Substitutions in a minibinder against a Lichenibacterium DUF995 domain-containing protein

The binder covered a surface of β-strands and adjoining loops on a DUF995 domain-containing protein from Lichenibacterium. The strands presented a patch of aromatic and aliphatic side chains, and the loops were rich in aspartate and glutamate. All structures and effects on binding described here were computed with a model, not measured.

Target sequence: MGGRWIEIGMAVVLVGAPLAARADDPPAPASTPALAGAAAWARVVGNTVTGTTPDGPYSELFAPDGTLTIVDNDGKADGRWALKGDKICTRVDDEEEECRAVEAQGADGAFVDEGGTRYPFTILPGNPKGL

Starting binder, 68 residues: MRIRRLYRRIRLNYYGRLLIRRIRRRLKRVVDRSGSPRARRALDRLKRIRGPDEVVIEEADLEEALAD

The binder met this surface mainly through its first helix. Its Tyr14, Tyr15 and Leu18 lay on the patch that included target Thr53, Tyr58, Ile70, Phe111 and Tyr119, while arginines along the helix paired with acidic target residues. A script chose the substitutions, and each trial was made on and compared with the working design, meaning the best design up to that point.

Trial 1. Asn13Asp/Arg50Lys left predicted binding about the same and was not kept. At binder loop position 13, aspartate, which is close to asparagine in size and shape, preserved the hydrogen bond and packing with target Tyr119. In another binder loop, Arg50 had rested against target Glu96, whereas lysine found no lasting partner.

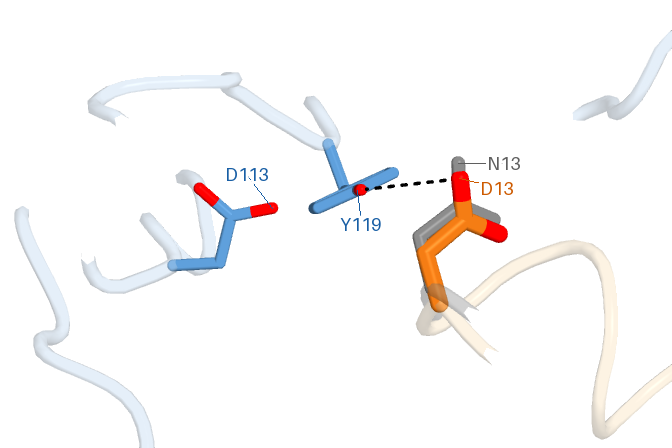
Asn13Asp beside target Asp113 and Tyr119, with the old side chain in gray, the new one in orange and target residues in blue. Dashes in these pictures mark polar contacts in a single prediction; the text goes by what most predictions agree on, which may be fewer bonds.

Trial 2. Tyr14Pro/Gly51Thr made predicted binding far weaker. Binder Tyr14 had packed against target Tyr58, Arg100, Phe111 and Tyr119 and hydrogen-bonded to Glu60, while binder loop residue Gly51 only grazed target Glu96. The variant could not be placed reliably on the target. Loss of the well-surrounded aromatic ring was a likely cause, although the glycine replacement may have contributed.

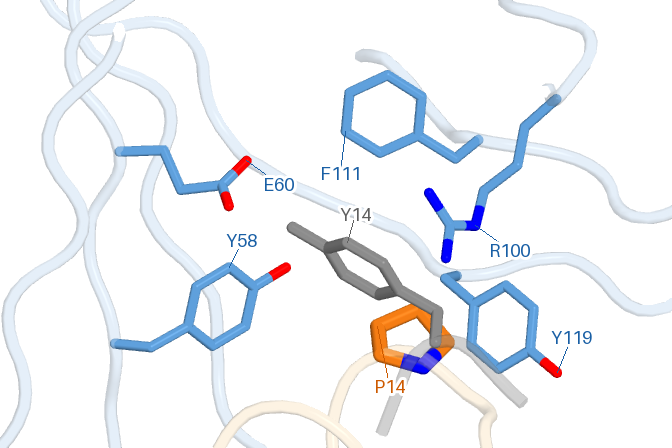
Tyr14Pro, laid onto the earlier design's pose, with target Tyr58, Glu60, Arg100, Phe111 and Tyr119.

Trial 3. Tyr15Asp/Arg21Lys gave a much poorer predicted binder, with no dependable docking position. On the first helix, Tyr15 had lain against target Thr53, Pro54 and Tyr119, and Arg21 had packed on target Val92 and formed a salt bridge with Glu95. Lysine retained the charge, but aspartate removed a broad ring and brought a negative charge toward an acidic surface, making it the likelier source of the loss.

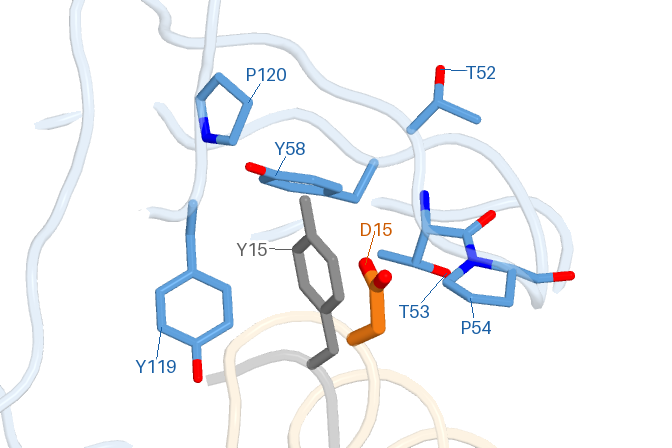
Tyr15Asp, superimposed on the earlier pose, with target Thr52, Thr53, Pro54, Tyr58, Tyr119 and Pro120.

Trial 4. With Tyr14Arg/Leu18Arg, the modelled interaction got far weaker. Binder Tyr14 had occupied the aromatic patch, and Leu18, a helical turn away, had touched target Tyr58 and Ile70. No trustworthy arrangement of the complex emerged. Charged groups are costly to remove from water, which may explain why this pair of arginines suited the patch so poorly.

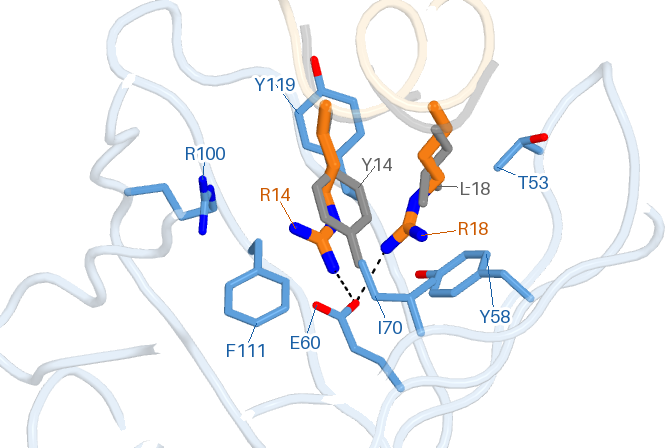
Tyr14Arg/Leu18Arg with target Thr53, Tyr58, Glu60, Ile70, Arg100, Phe111 and Tyr119.

Trial 5. The Tyr14Pro/Leu19Phe variant was predicted to bind far worse. Binder Leu19 had rested on target Asp55, but the variant's placement was too uncertain to show what phenylalanine did there. Tyr14Pro had now accompanied a large loss alongside different substitutions, strengthening the inference that proline could not replace the tyrosine's packing and hydrogen bond.

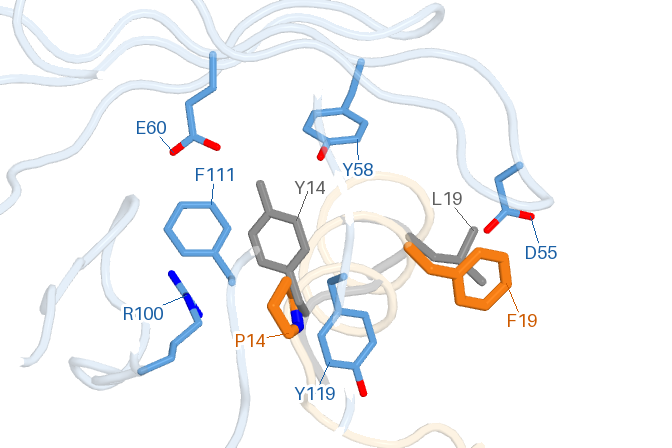
Tyr14Pro/Leu19Phe with target Asp55, Tyr58, Glu60, Arg100, Phe111 and Tyr119.

Trial 6. Arg17His/Arg22Gln made no real difference to predicted binding and was set aside. Binder Arg17 had formed salt bridges with target Glu95 and Glu98, close to the like charge of Arg100; histidine hydrogen-bonded to Glu95. Binder position 22 traded a hydrogen bond to the target's Asp55 backbone and a salt bridge with Asp74 for hydrogen bonds to Asp72 and Asn73. Binder Arg25 gained a bridge to target Asp74, so the new polar contacts may have offset those lost.

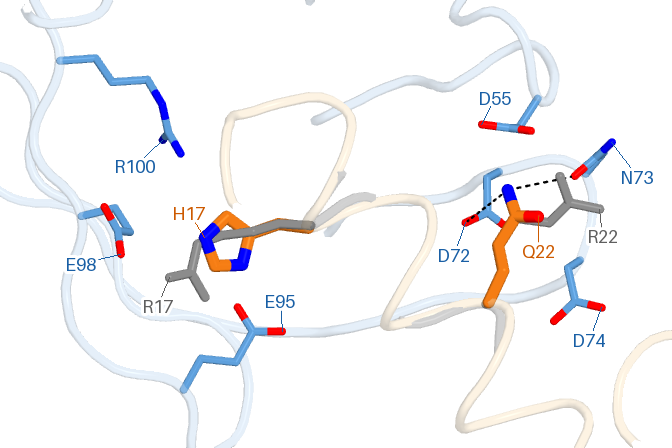
Arg17His/Arg22Gln with target Asp55, Asp72, Asn73, Asp74, Glu95, Glu98 and Arg100.

Trial 7. After Ile3Asn/Asn13Gln, predicted binding was much weaker, and the binder had no reliable pose. Its loop residue Ile3 had made no steady target contact, while Asn13 had hydrogen-bonded to target Tyr119. The longer glutamine may have fitted badly, or a polar residue at position 3 may have unsettled the binder's fold. The contacts could not distinguish these possibilities.

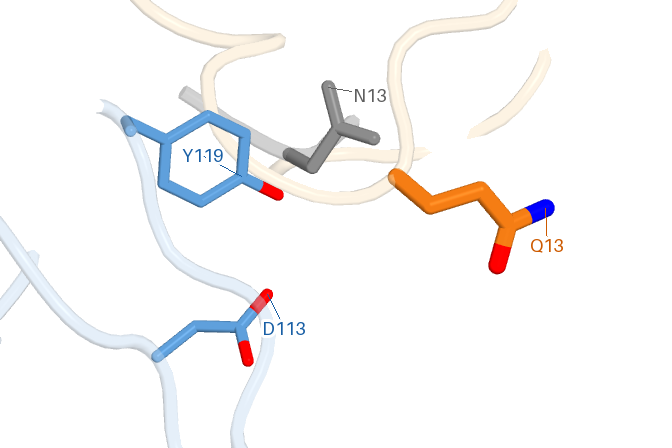
Asn13Gln, laid onto the earlier design's pose, near target Asp113 and Tyr119.

Trial 8. Asn13Asp/Arg22Met left the modelled interaction essentially unchanged, and the starting binder remained the working design. Binder Asp13 again reproduced the asparagine's contacts with target Tyr119. Binder Met22 still packed against target Asp74 but could not make the arginine's polar contacts. Binder Arg25 again picked up the salt bridge to that aspartate, perhaps compensating.

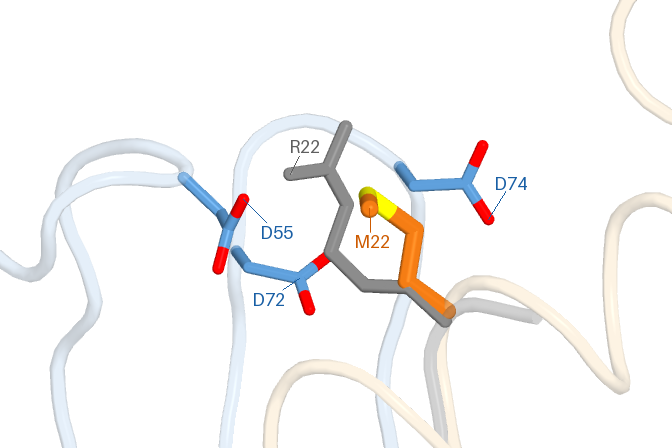
Arg22Met with target Asp55, Asp72 and Asp74.

Trial 9. Leu18Arg/Arg50Ile produced a poorer predicted binder. Binder Arg18 stayed against target Tyr58 and formed a salt bridge with Glu60, but gave up the leucine's contact with Ile70. Binder Ile50 did not hold the contact with target Glu96, and binder Asn13 lost its hydrogen bond to target Tyr119. The new bridge apparently did not repay these losses. The milder decline than in trial 4 suggested that Tyr14Arg had added to the damage there.

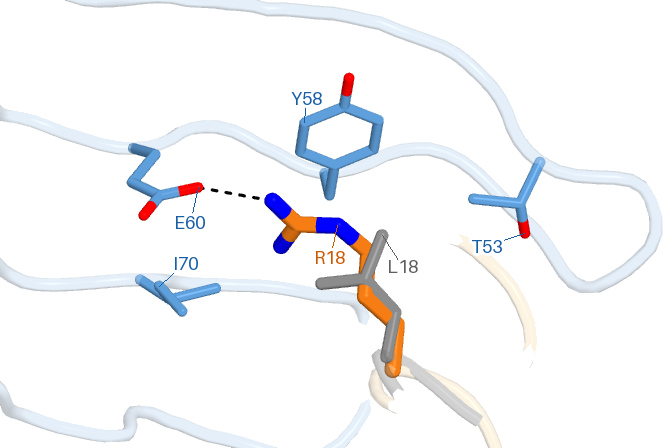
Leu18Arg with target Thr53, Tyr58, Glu60 and Ile70.

Trial 10. Arg22Lys/Arg25Gly was predicted to bind about as well as the working design and was not adopted. Glycine removed binder Arg25's salt bridge with target Asp72 and its packing on Gly75. A turn earlier on the helix, Lys22 paired with both target Asp72 and Asp74. Together with trials 6 and 8, this suggested that binder positions 22 and 25 could cover for each other.

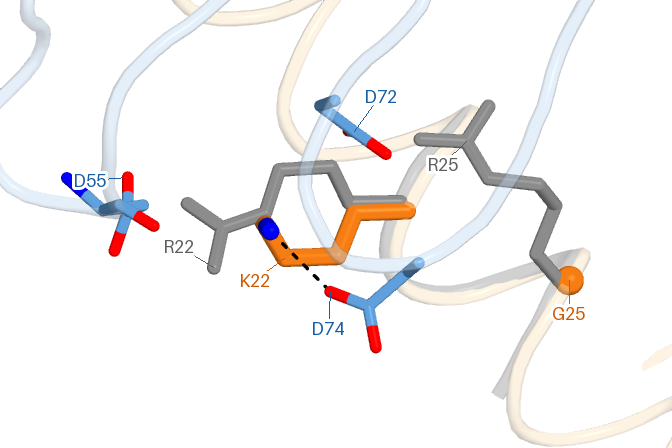
Arg22Lys/Arg25Gly, with the old binder laid onto the new pose, beside target Asp55, Asp72 and Asp74.

Trial 11. Pro52Val/Asp61Glu made predicted binding stronger, and the variant became the working design. Neither binder position, 52 in a loop or 61 in the third helix, steadily touched the target before or after. Elsewhere, binder Arg50 gained a hydrogen bond to the backbone of target Asp94, the salt bridge with target Asp74 passed from binder Arg22 to Arg25, and binder Arg17 no longer sat close to target Arg100. Removing proline may have let the loop settle differently, but the contacts did not establish a cause.

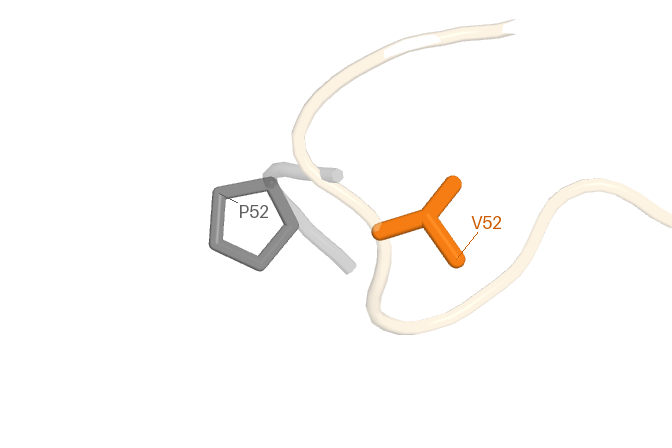
Pro52Val, with the old binder laid onto the new pose and no target residue close enough to be drawn.

Trial 12. Tyr15Gln/Arg17Gly greatly weakened the modelled interaction. Binder Gln15 touched the same target residues as the tyrosine, but Gly17 lost the salt bridges with target Glu95 and Glu98. The binder shifted, and its Arg50 and Gly51 lost hydrogen bonds to target Asp94 and Glu96, respectively. Glycine may also have destabilized the helix, although its effect could not be separated from the loss of the ring.

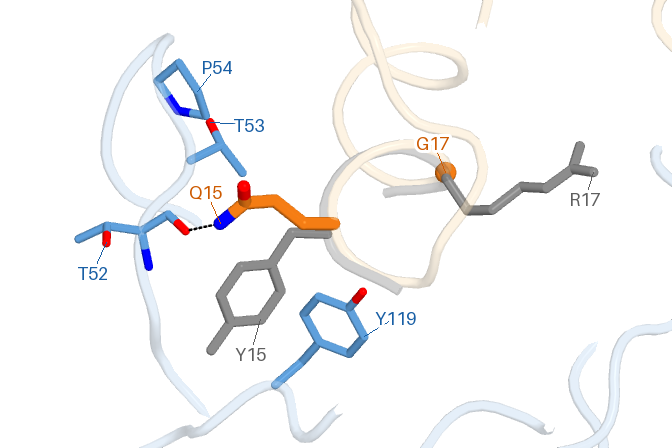
Tyr15Gln/Arg17Gly, with the old binder superimposed on the new pose, near target Thr52, Thr53, Pro54 and Tyr119.

Trial 13. With Tyr15Leu/Arg17Asn, the design was predicted to bind much worse. Binder Leu15 reached target Tyr119 but no longer Thr53 or Pro54, and binder Asn17 merely brushed target Glu98 and Arg100. The pose moved again, and the same loop hydrogen bonds disappeared. A new salt bridge from binder Arg8 to target Asp55 seemed too little to make up for the shorter side chains.

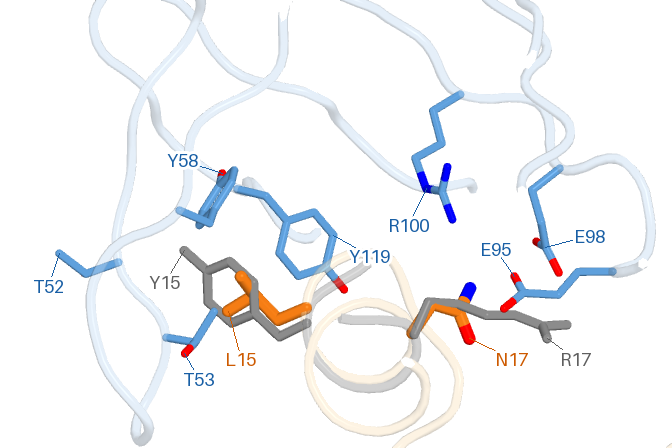
Tyr15Leu/Arg17Asn with target Thr52, Thr53, Tyr58, Glu95, Glu98, Arg100 and Tyr119.

Trial 14. Leu12Asn/Tyr15Met held predicted binding about level and was not carried forward. Binder loop residue Leu12 had only skimmed target Glu98, and asparagine made no lasting contact. Binder Met15 packed on target Thr53 and Tyr119, though not Pro54, while binder Tyr14 gained a hydrogen bond to target Tyr58. A ring at position 15 thus appeared dispensable, which raised the suspicion that position 17 had contributed to the losses in trials 12 and 13.

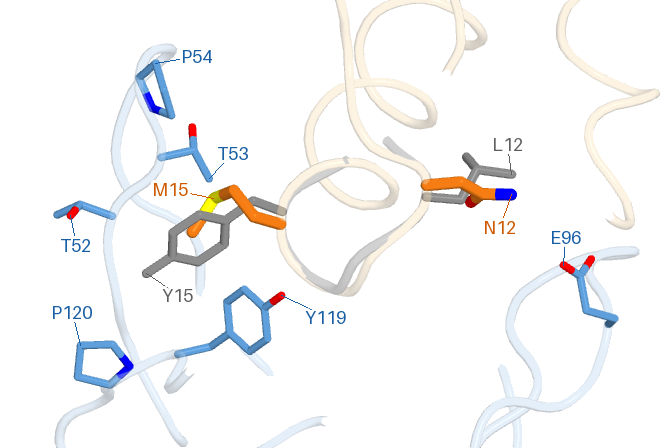
Leu12Asn/Tyr15Met with target Thr52, Thr53, Pro54, Glu96, Tyr119 and Pro120.

Trial 15. Arg21Met/Arg22Ala led to weaker predicted binding. Binder Met21 kept the packing on target Val92 and Glu95 and added Ile70, but lost the salt bridge with Glu95. Binder Ala22 lost the hydrogen bond to the backbone of target Asp55, and binder Arg25 no longer paired with target Asp74. Since position 22 had tolerated uncharged residues earlier, the charge at 21 plausibly mattered more, although alanine's small size could also have played a part.

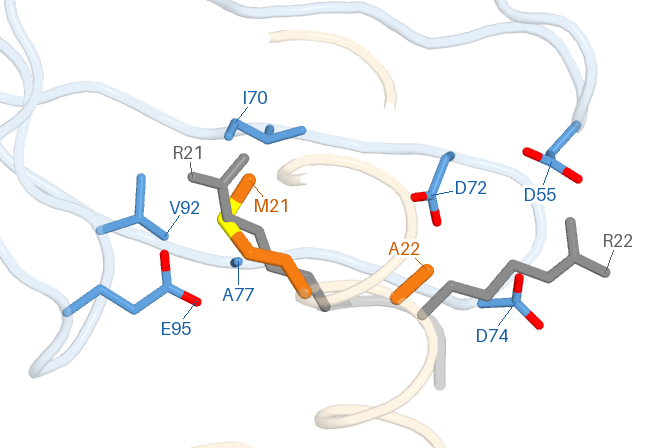
Arg21Met/Arg22Ala with target Asp55, Ile70, Asp72, Asp74, Ala77, Val92 and Glu95.

Trial 16. Leu18Ile/Arg50Lys yielded a better predicted binder, which became the working design. In the preceding one, binder Leu18 had packed only on target Tyr58; isoleucine reached Thr53 and Ile70 as well. Binder Lys50 stayed against target Glu96 without the hydrogen bond to Asp94, and binder Arg8 gained a salt bridge with target Asp55. Isoleucine's different branching probably fitted the patch more closely, though neither substitution was tested alone.

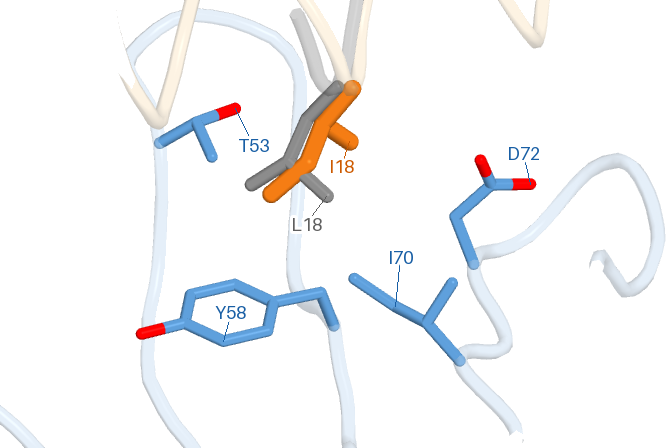
Leu18Ile with target Thr53, Tyr58, Ile70 and Asp72.

Trial 17. Under Arg17Tyr/Arg29Lys, the modelled interaction became far weaker, and no credible pose was found. On the first helix, Arg17 had paired with target Glu95 and Glu98, and Arg29 with target Asp74. Lysine preserved the charge at 29, so the bulky, neutral tyrosine facing the glutamates was the more probable cause.

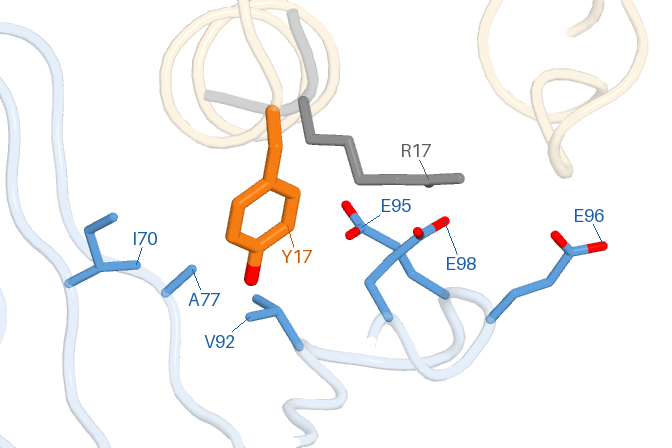
Arg17Tyr, laid onto the earlier design's pose, with target Ile70, Ala77, Val92, Glu95, Glu96 and Glu98.

The best design overall came from trial 16 and carried Leu18Ile/Arg50Lys/Pro52Val/Asp61Glu. It was predicted to bind far better than the starting binder, and its interface was modelled with confidence.

Final sequence: MRIRRLYRRIRLNYYGRILIRRIRRRLKRVVDRSGSPRARRALDRLKRIKGVDEVVIEEAELEEALAD

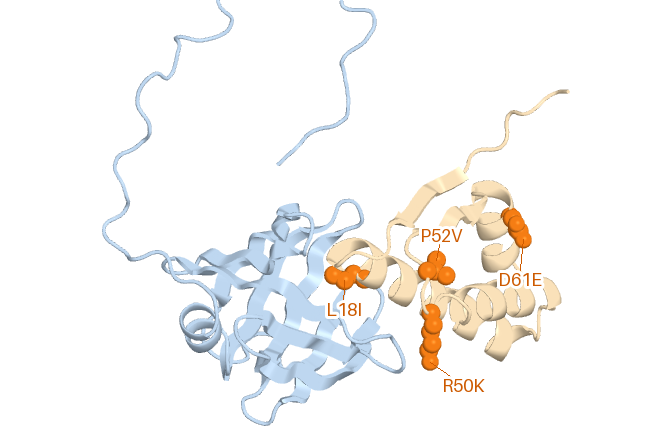
The whole final complex, with the target in pale blue, the binder in pale orange and the side chains that differ from the start as orange spheres.

Against this target, the predictions favored a helix that laid uncharged side chains on the strands and positive ones beside the surrounding carboxylates. The main packing came from binder Tyr14, set among target Tyr58, Phe111 and Tyr119 and hydrogen-bonded to Glu60, and from a branched aliphatic residue at binder position 18, isoleucine in the best design. Next to target Tyr119, binder position 15 accepted tyrosine or methionine, and position 13 asparagine or aspartate.

On the acidic side, the predictions favored arginine at binder position 21, facing target Glu95, and at 17, facing Glu95 and Glu98, although histidine was tolerated at 17. A positive charge at either binder position 22 or 25 appeared sufficient for target Asp72 and Asp74. Binder Val52 and Glu61 were favored as a pair despite lying off the interface.

Because every substitution was tried with another, the things to avoid remained inferences. The predictions disfavored variants with proline or arginine at binder position 14, aspartate at 15, arginine at 18, or glycine, asparagine or tyrosine at 17. Glutamine and leucine at 15 appeared only in much poorer predicted binders, and the pairs Ile3Asn/Asn13Gln and Arg21Met/Arg22Ala also weakened predicted binding.